Interviewer: The target is a stress-response A/B barrel domain-containing protein from Streptophytina: MLPALARPETIKHVVLLKFKDELTAEKIQQLIDDYAALPAKIDVMKGFEWGTDVSTENLHQGYTHAFISTFDSKEGRDAYVVHEVHQEYAGVLIANIEKICVFDYSPTVVPIPVKSS

The starting binder is a nanobody: EVQLVESGGGVVQPGGSLRLSCAASGFTRPFLMMYWYRQAAGIERELIARIIGLGTAYYVDSVKGRFTISRDNSENTMYLQMNSLRAEDTGLYYCAKSPYLSDDPDYKIWGQGTLVTVSS

This is the structural model for those sequences.
Amino acid sequence: MLPALARPETIKHVVLLKFKDELTAEKIQQLIDDYAALPAKIDVMKGFEWGTDVSTENLHQGYTHAFISTFDSKEGRDAYVVHEVHQEYAGVLIANIEKICVFDYSPTVVPIPVKSS
Amino acid sequence: EVQLVESGGGVVQPGGSLRLSCAASGFTRPFLMMYWYRQAAGIERELIARIIGLGTAYYVDSVKGRFTISRDNSENTMYLQMNSLRAEDTGLYYCAKSPYLSDDPDYKIWGQGTLVTVSS
């Protein structure tokens, strides 16, 4: 059986960040809302989700928020990086954060057996 | 056409200070990534400092505490303040900038370099 030939691989673009301490909750929410509005303006963004840290191991290393963008390919991710709407938003975001970690990966899907019930 | 022009290089004694500047000319979008590299004779160009946006900075260990990268908020000018200079800091110093939030070398715009010589 031939292995399935991959199309350009899906990219998960993961952003972990901590907002600057002096920001108000309202400013932070506005920055988040503006980030979440990008998929409607940037057609290569195929998915978007975010959340705040809820871990219990104290291993978050000071990061408080996570944002995950999904692209259908590396080319789509590259188009996002140079997109004027993203470039303008990224400038605003970077001015308001204390630290950031960016990690891009193509998922390896591990099948999980279906349980009988 | 965007051009970067470094200035501020020169000859200085060990323990001295220099301040390098990197100015952009031409029509540009704001730069999101800014870099200083140095190249000693016979060695590959090495990253020594990077600034993301308005204040997130990275330094290689050999310059931490001695060099400070900064930028002008209202202009596309970047600076490298170099204190406590050592002979091993001698080299050609290049600035680079990118309008995108990415380290991809294809997005970098390079200056021509400014020479720093640290000698007694």

How does it sit on the target?

Designer: It lies against a helical surface. Numbering each chain sequentially, without an antibody scheme, the binder's CDR3 loop sets Tyr100 against target Val81, Val82 and Gln87, Leu101 against target Ala90 and Ile94, and Tyr107 against target Val82. The backbones of binder Pro30 and Pro99 hydrogen-bond to target Gln87, which binder Arg29 also touches. In CDR2, Leu54 rests on target Ala95. These structures and all the effects we discuss come from computation, not experiment.

Interviewer: The first binder mutant is Tyr100Thr/Tyr107His, replacing both tyrosines that meet target Val82. Might it be expected to bind more poorly?

Designer: Yes, poorer binding is expected, and it has no reliable pose. Threonine probably cannot cover the valines as a tyrosine ring does, but this pair alone cannot show which edit is responsible.

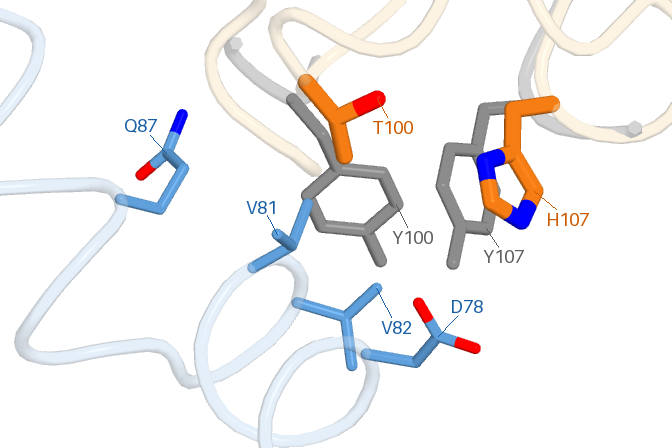
Tyr100Thr/Tyr107His overlaid on the earlier pose near target Val81, Val82 and Gln87, with old side chains gray, new ones orange and target residues blue. These views use one predicted model apiece and draw its polar contacts as dashes; only those that persist from model to model count as bonds in the text.

Interviewer: Thr56, in CDR2, has no stable contact with the target. How does Thr56Asp change affinity?

Designer: It probably lowers it. The binder's placement becomes uncertain, and since the threonine has no contact to lose, the contacts offer no explanation.

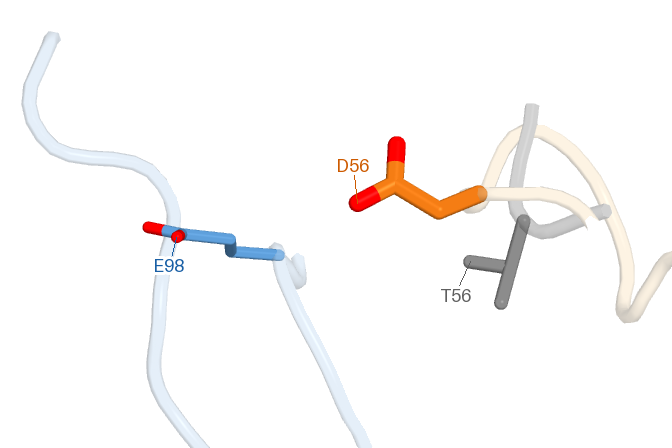
Thr56Asp, shown with target Glu98.

Interviewer: Its neighbour Gly55 also lacks a steady partner. Does Gly55Ser improve binding?

Designer: No, it is predicted to make binding worse, with no dependable pose. Glycine allows backbone shapes that other residues resist, so serine may disturb the loop in this sequence, though that is a guess.

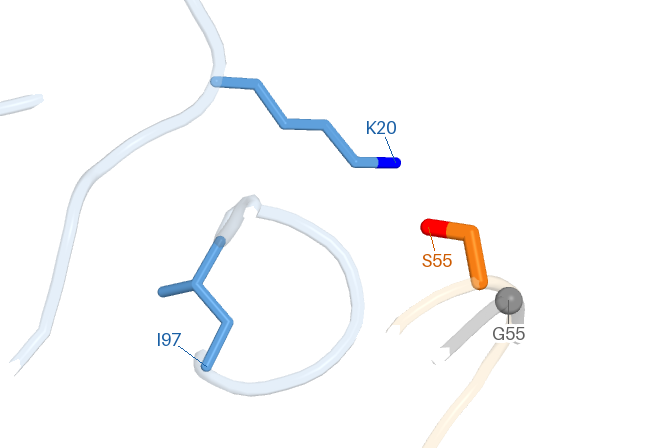
Gly55Ser, shown with target Lys20 and Ile97.

Interviewer: Pro99Glu/Tyr100Val replaces the proline bonded to target Gln87 and the ring lying over target Val81, Val82 and Gln87. Is that bad news for binding?

Designer: Yes, the prediction is bad news, and no clear binding arrangement emerges. Glutamate may loosen a backbone that proline holds in shape, while valine offers less surface than tyrosine. Either could account for the loss.

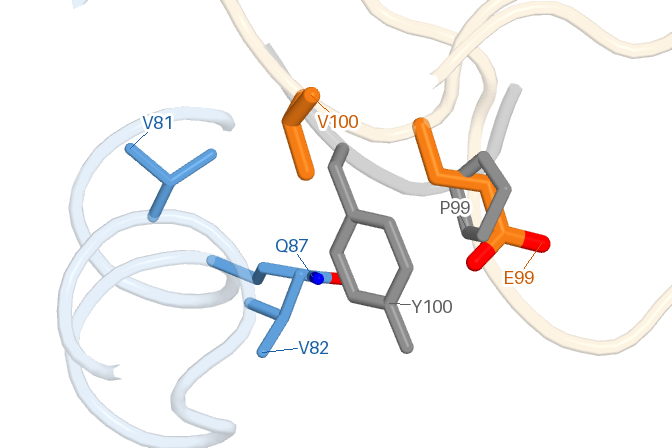
Pro99Glu/Tyr100Val, with target Val81, Val82 and Gln87.

Interviewer: Tyr107His alone changes one ring on target Val82. Before I put it on the order sheet, does it hurt binding?

Designer: No, it is predicted to be essentially neutral, so the working design stays as it is. Histidine still lies against target Val82, suggesting that a smaller flat ring can serve. That also points to Tyr100Thr as the likely trouble in the first mutant.

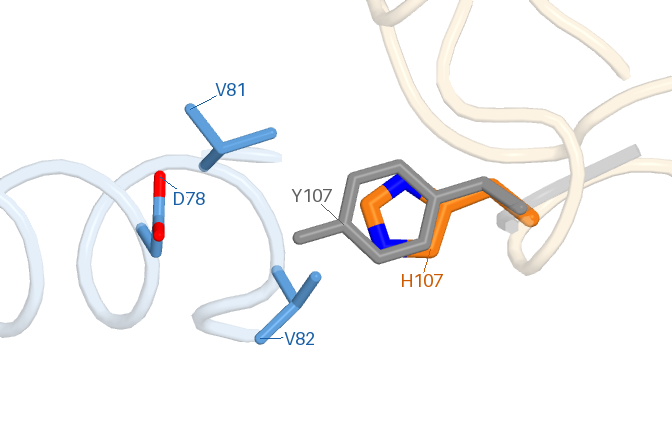
Tyr107His, with target Asp78, Val81 and Val82.

Interviewer: Binder Leu54 rests on target Ala95. Is the Leu54Asp mutant a weaker or stronger partner?

Designer: Weaker, by the prediction, and it cannot be placed with confidence. Aspartate is shorter and charged, and an alanine's methyl group probably offers nothing to repay the cost of stripping away its water.

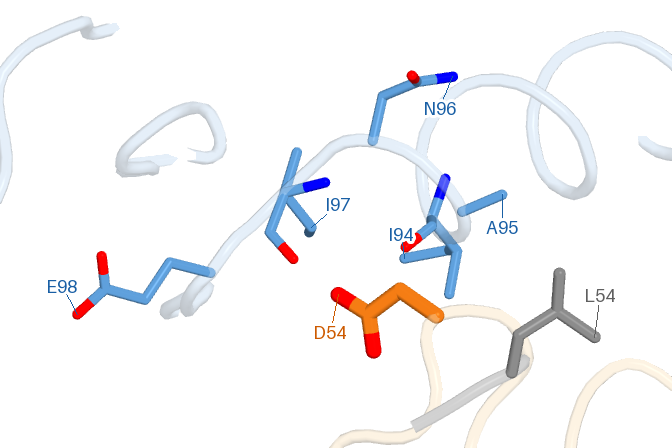
Leu54Asp overlaid on the earlier pose, with target residues Ile94 through Glu98.

Interviewer: Leu32, in CDR1, only grazes target Gln87, Ala90 and Gly91. Might Leu32Asp be expected to bind more poorly?

Designer: Yes, it is expected to, and its pose is unresolved. Even a light contact can be a poor place for a charge, and this one would probably face a largely nonpolar stretch of helix.

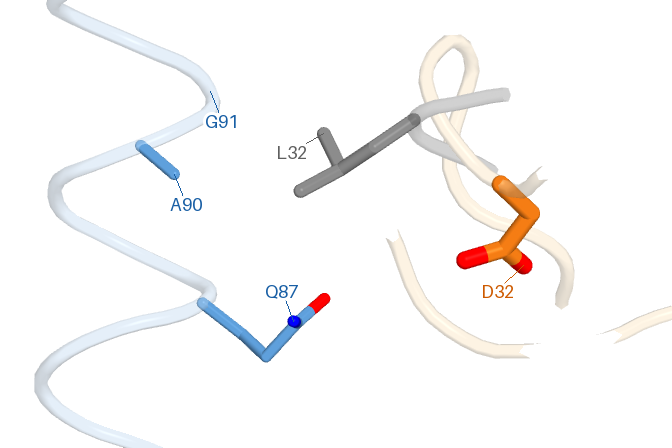
Leu32Asp, with target Gln87, Ala90 and Gly91.

Interviewer: Pro99Asn changes just the CDR3 proline whose backbone bonds to target Gln87. What does it do to affinity?

Designer: It is predicted to lower it, leaving no trustworthy pose. Asparagine could make a backbone hydrogen bond too, so I infer that proline contributes shape, holding the loop where that bond can form.

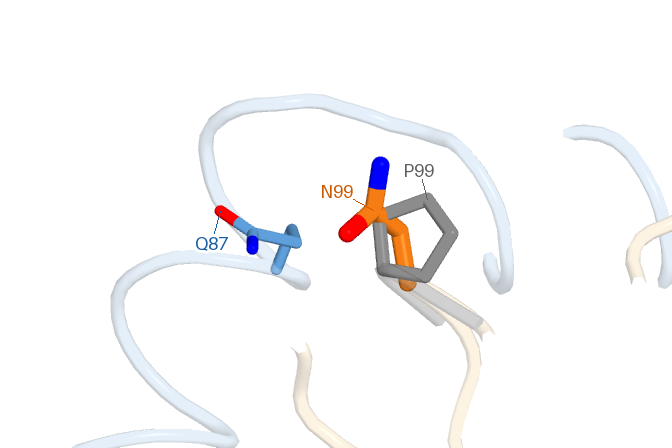
Pro99Asn overlaid on the earlier pose, with target Gln87.

Interviewer: Arg29Lys/Thr56Asp changes the arginine against target Gln87 and the threonine with no steady partner. Does the pair improve binding?

Designer: Yes, in the prediction, and it becomes the working design. Binder Lys29 only brushes target Gln87 and binder Asp56 has no consistent contact, so the contacts do not explain the gain. Thr56Asp alone is unfavorable, which suggests either the lysine or the combination, but there is no Arg29Lys single mutant to decide.

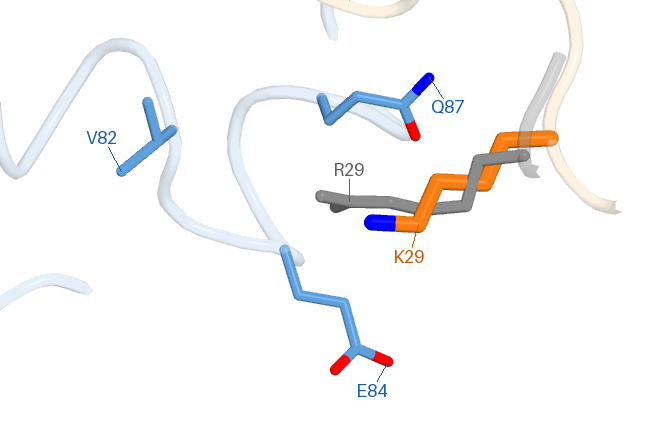
The Arg29Lys edit, with target Val82, Glu84 and Gln87.

Interviewer: Binder Pro30 makes a backbone hydrogen bond to target Gln87. Is Pro30Tyr bad news for the new working design?

Designer: Yes, very bad news for predicted binding, and the mutant has no convincing placement. A bulky tyrosine may crowd the site, and losing proline's constraint may let the backbone drift from the glutamine.

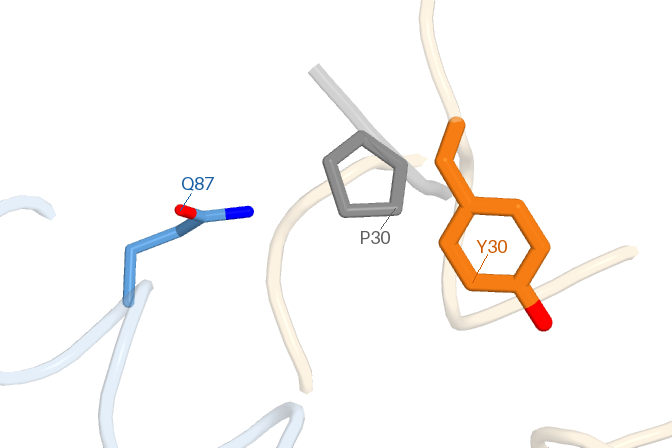
Pro30Tyr overlaid on the earlier pose, with target Gln87.

Interviewer: Binder Tyr100 now touches target Val82 and Gln87, and binder Tyr107 shares that valine. Before I order Tyr100Pro/Tyr107Leu, does it hurt binding?

Designer: Yes, predicted binding suffers badly, and no firm pose remains. Both rings are gone, and a second consecutive proline may bend CDR3 out of shape. I cannot separate those effects.

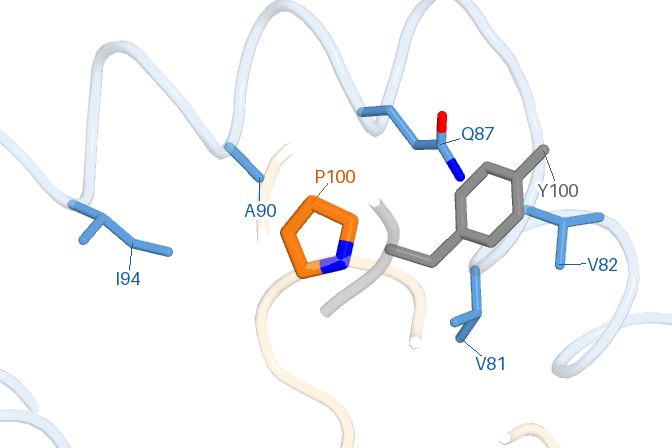
The Tyr100Pro edit, with target Val81, Val82, Gln87, Ala90 and Ile94.

Interviewer: In the working design, Ile52 of CDR2 leans on target Ile94. Is Ile52Arg/Tyr107Leu, which also removes a ring from target Val82, a weaker or stronger partner?

Designer: Far weaker, as modelled, with an uncertain pose. Arginine would bring a long, charged side chain to a hydrophobic contact. But Tyr107Leu appears in both this mutant and the previous one, so it may contribute to each loss.

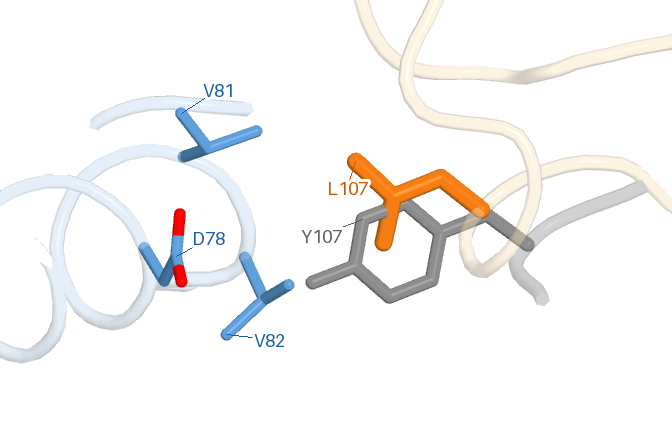
The Tyr107Leu edit, with target Asp78, Val81 and Val82.

Interviewer: Asp106, in CDR3, makes no lasting target contact. Might Asp106Lys be expected to bind more poorly?

Designer: No, it is expected to bind better, and it joins the working design. The lysine makes glancing contact with target Asp78. Replacing a negative charge with a positive one near that acid plausibly turns repulsion into attraction, though the contact is too light to call a salt bridge.

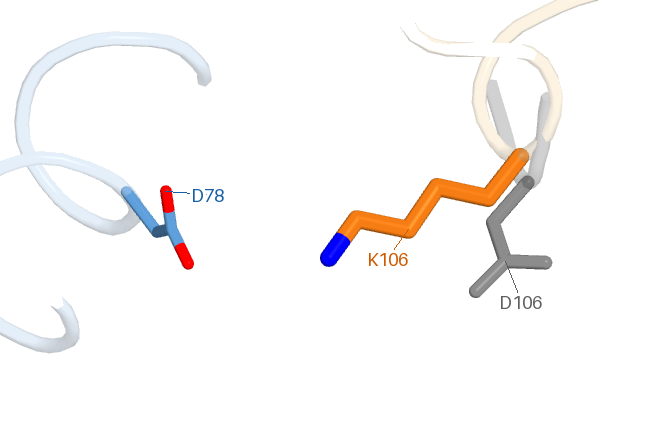
Asp106Lys, with target Asp78.

Interviewer: Tyr100Trp/Leu101Met alters the ring on target Val81, Val82 and Gln87, and the leucine on target Ala90 and Ile94. How does affinity change?

Designer: It is predicted to fall sharply, with no well-defined pose. Both replacements are hydrophobic, so shape probably matters as well. Tryptophan may be too large or methionine too flexible.

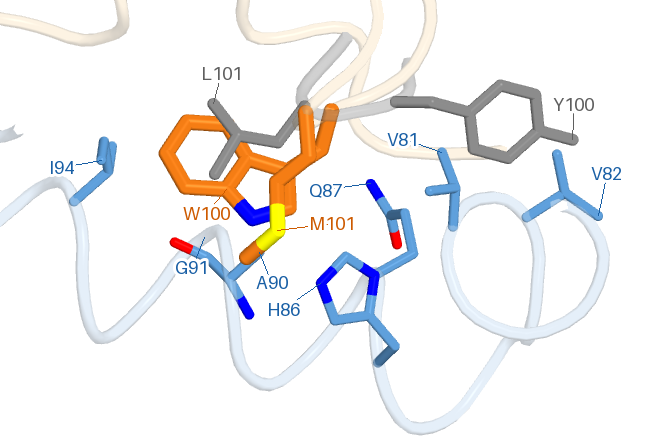
Tyr100Trp/Leu101Met overlaid on the earlier pose, with target Val81, Val82, Gln87, Ala90 and Ile94.

Interviewer: Leu101Ile/Tyr107Trp changes that same leucine and a tyrosine now touching target Val81 and Val82. Does it improve binding?

Designer: No, computed binding is much worse, and the placement is again unreliable. Isoleucine branches closer to the backbone than leucine, and tryptophan needs more room than tyrosine. Either or both could spoil a close fit.

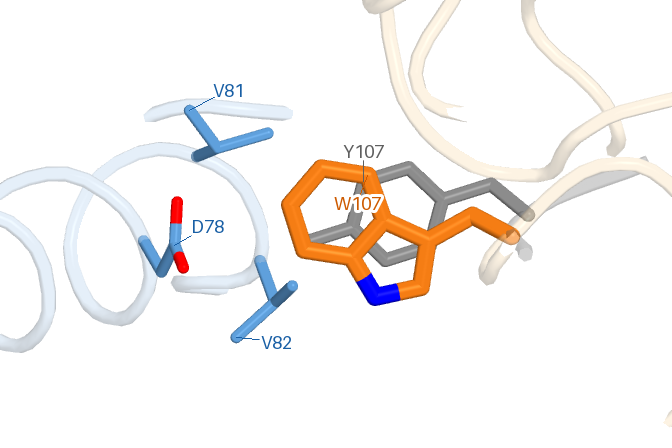
The Tyr107Trp edit, with target Asp78, Val81 and Val82.

Interviewer: Binder Lys29 now lies against target Gln87. Is Lys29Gly bad news?

Designer: Yes, predicted binding weakens. Glycine keeps no stable contact, and the hydrogen bond from binder Pro30 to target Gln87 disappears too. A long side chain here may help seat the neighbouring backbone, or glycine may make the loop too mobile.

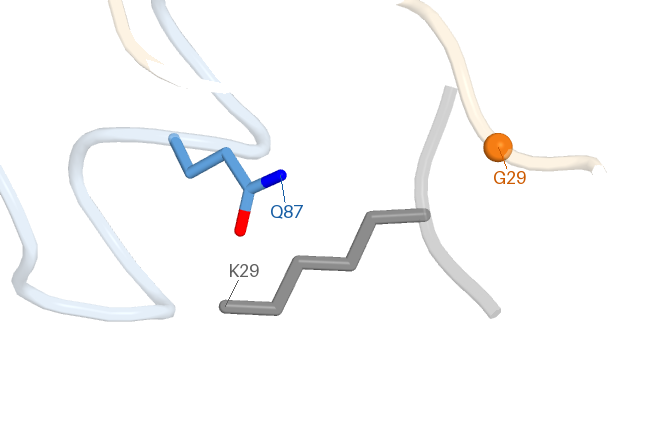
Lys29Gly, with target Gln87.

Interviewer: Binder Gly55 still has no steady partner. Before I order Gly55Ser on the current working design, does it hurt binding?

Designer: No, here it is predicted to help, and it is carried forward. Serine lightly touches target Lys20 and Ile97, both in loops, while binder Leu54 loses its contact with target Ala95. The same edit is unfavorable in the starting design, so its effect depends on the surrounding sequence. Perhaps CDR2 settles differently with its Asp56 next door, but the edits at binder positions 29 and 106 could also matter.

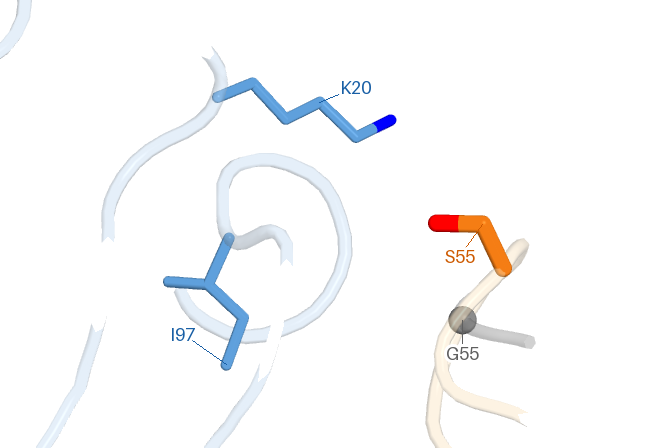
Gly55Ser, with target Lys20 and Ile97.

Interviewer: Binder Tyr107 sits on target Val82. Is the Tyr107Met mutant a weaker or stronger partner?

Designer: Much weaker, the prediction says. Methionine reaches target Val81 as well as Val82, yet target Gln87 loses both its contact with binder Lys29 and its hydrogen bond to binder Pro30. Since histidine is tolerated in the starting design, a flat ring of modest size may position the binder so that CDR1 can engage.

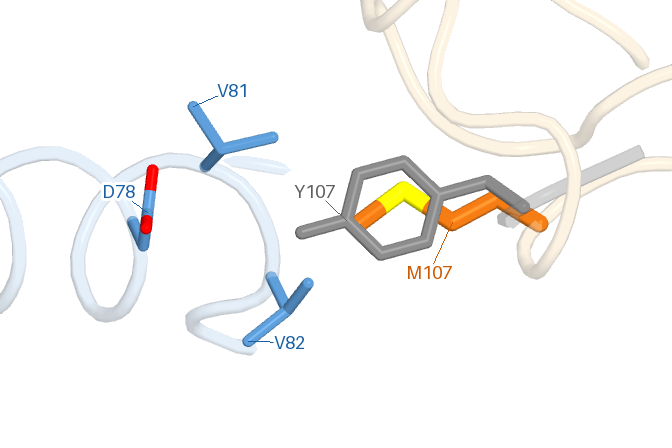
Tyr107Met, with target Asp78, Val81 and Val82.

Interviewer: Which design ranks highest overall?

Designer: The one carrying Arg29Lys/Gly55Ser/Thr56Asp/Asp106Lys: EVQLVESGGGVVQPGGSLRLSCAASGFTKPFLMMYWYRQAAGIERELIARIIGLSDAYYVDSVKGRFTISRDNSENTMYLQMNSLRAEDTGLYYCAKSPYLSDDPKYKIWGQGTLVTVSS

It is predicted to bind far better than the start, with moderate confidence in the interface. Binder Asp56 now rests against Lys99 on a target strand and hydrogen-bonds to the backbone of target Ile100. Binder Leu32 sits against target Ala90, Gly91 and Ile94.

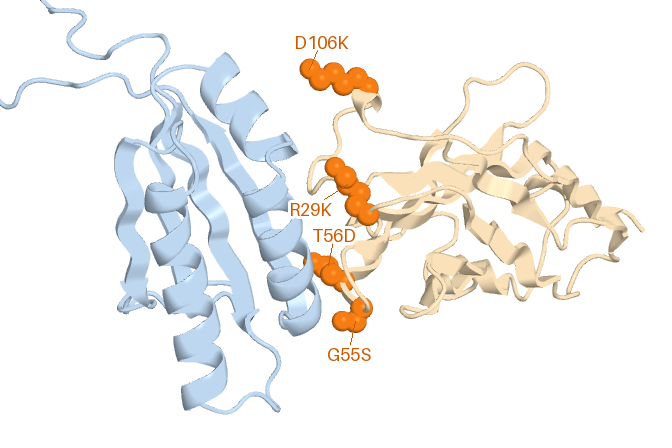
The whole final complex, with the target pale blue, the binder pale orange and side chains that differ from the start as orange spheres.

Interviewer: So what does this target want from a binder?

Designer: The predictions favor closely fitted cover for its helical surface. That means tyrosine at binder position 100 and tyrosine or perhaps histidine at 107, over the target's valines, with binder Leu32, Ile52 and Leu101 around target Ile94. They also favor prolines at binder positions 30 and 99, whose backbones bond to target Gln87, supported by a long side chain such as lysine at 29.

At the edges, they favor a positive charge at binder position 106, near target Asp78, and serine and aspartate at binder positions 55 and 56, though those two fare well only alongside other edits. They disfavor aspartate in place of binder Leu32 or Leu54, glycine at 29, methionine at 107 and the loss of either proline. Paired edits that shrink, enlarge or reshape the hydrophobic CDR3 side chains all fare poorly, so keep their shape as well as their chemistry.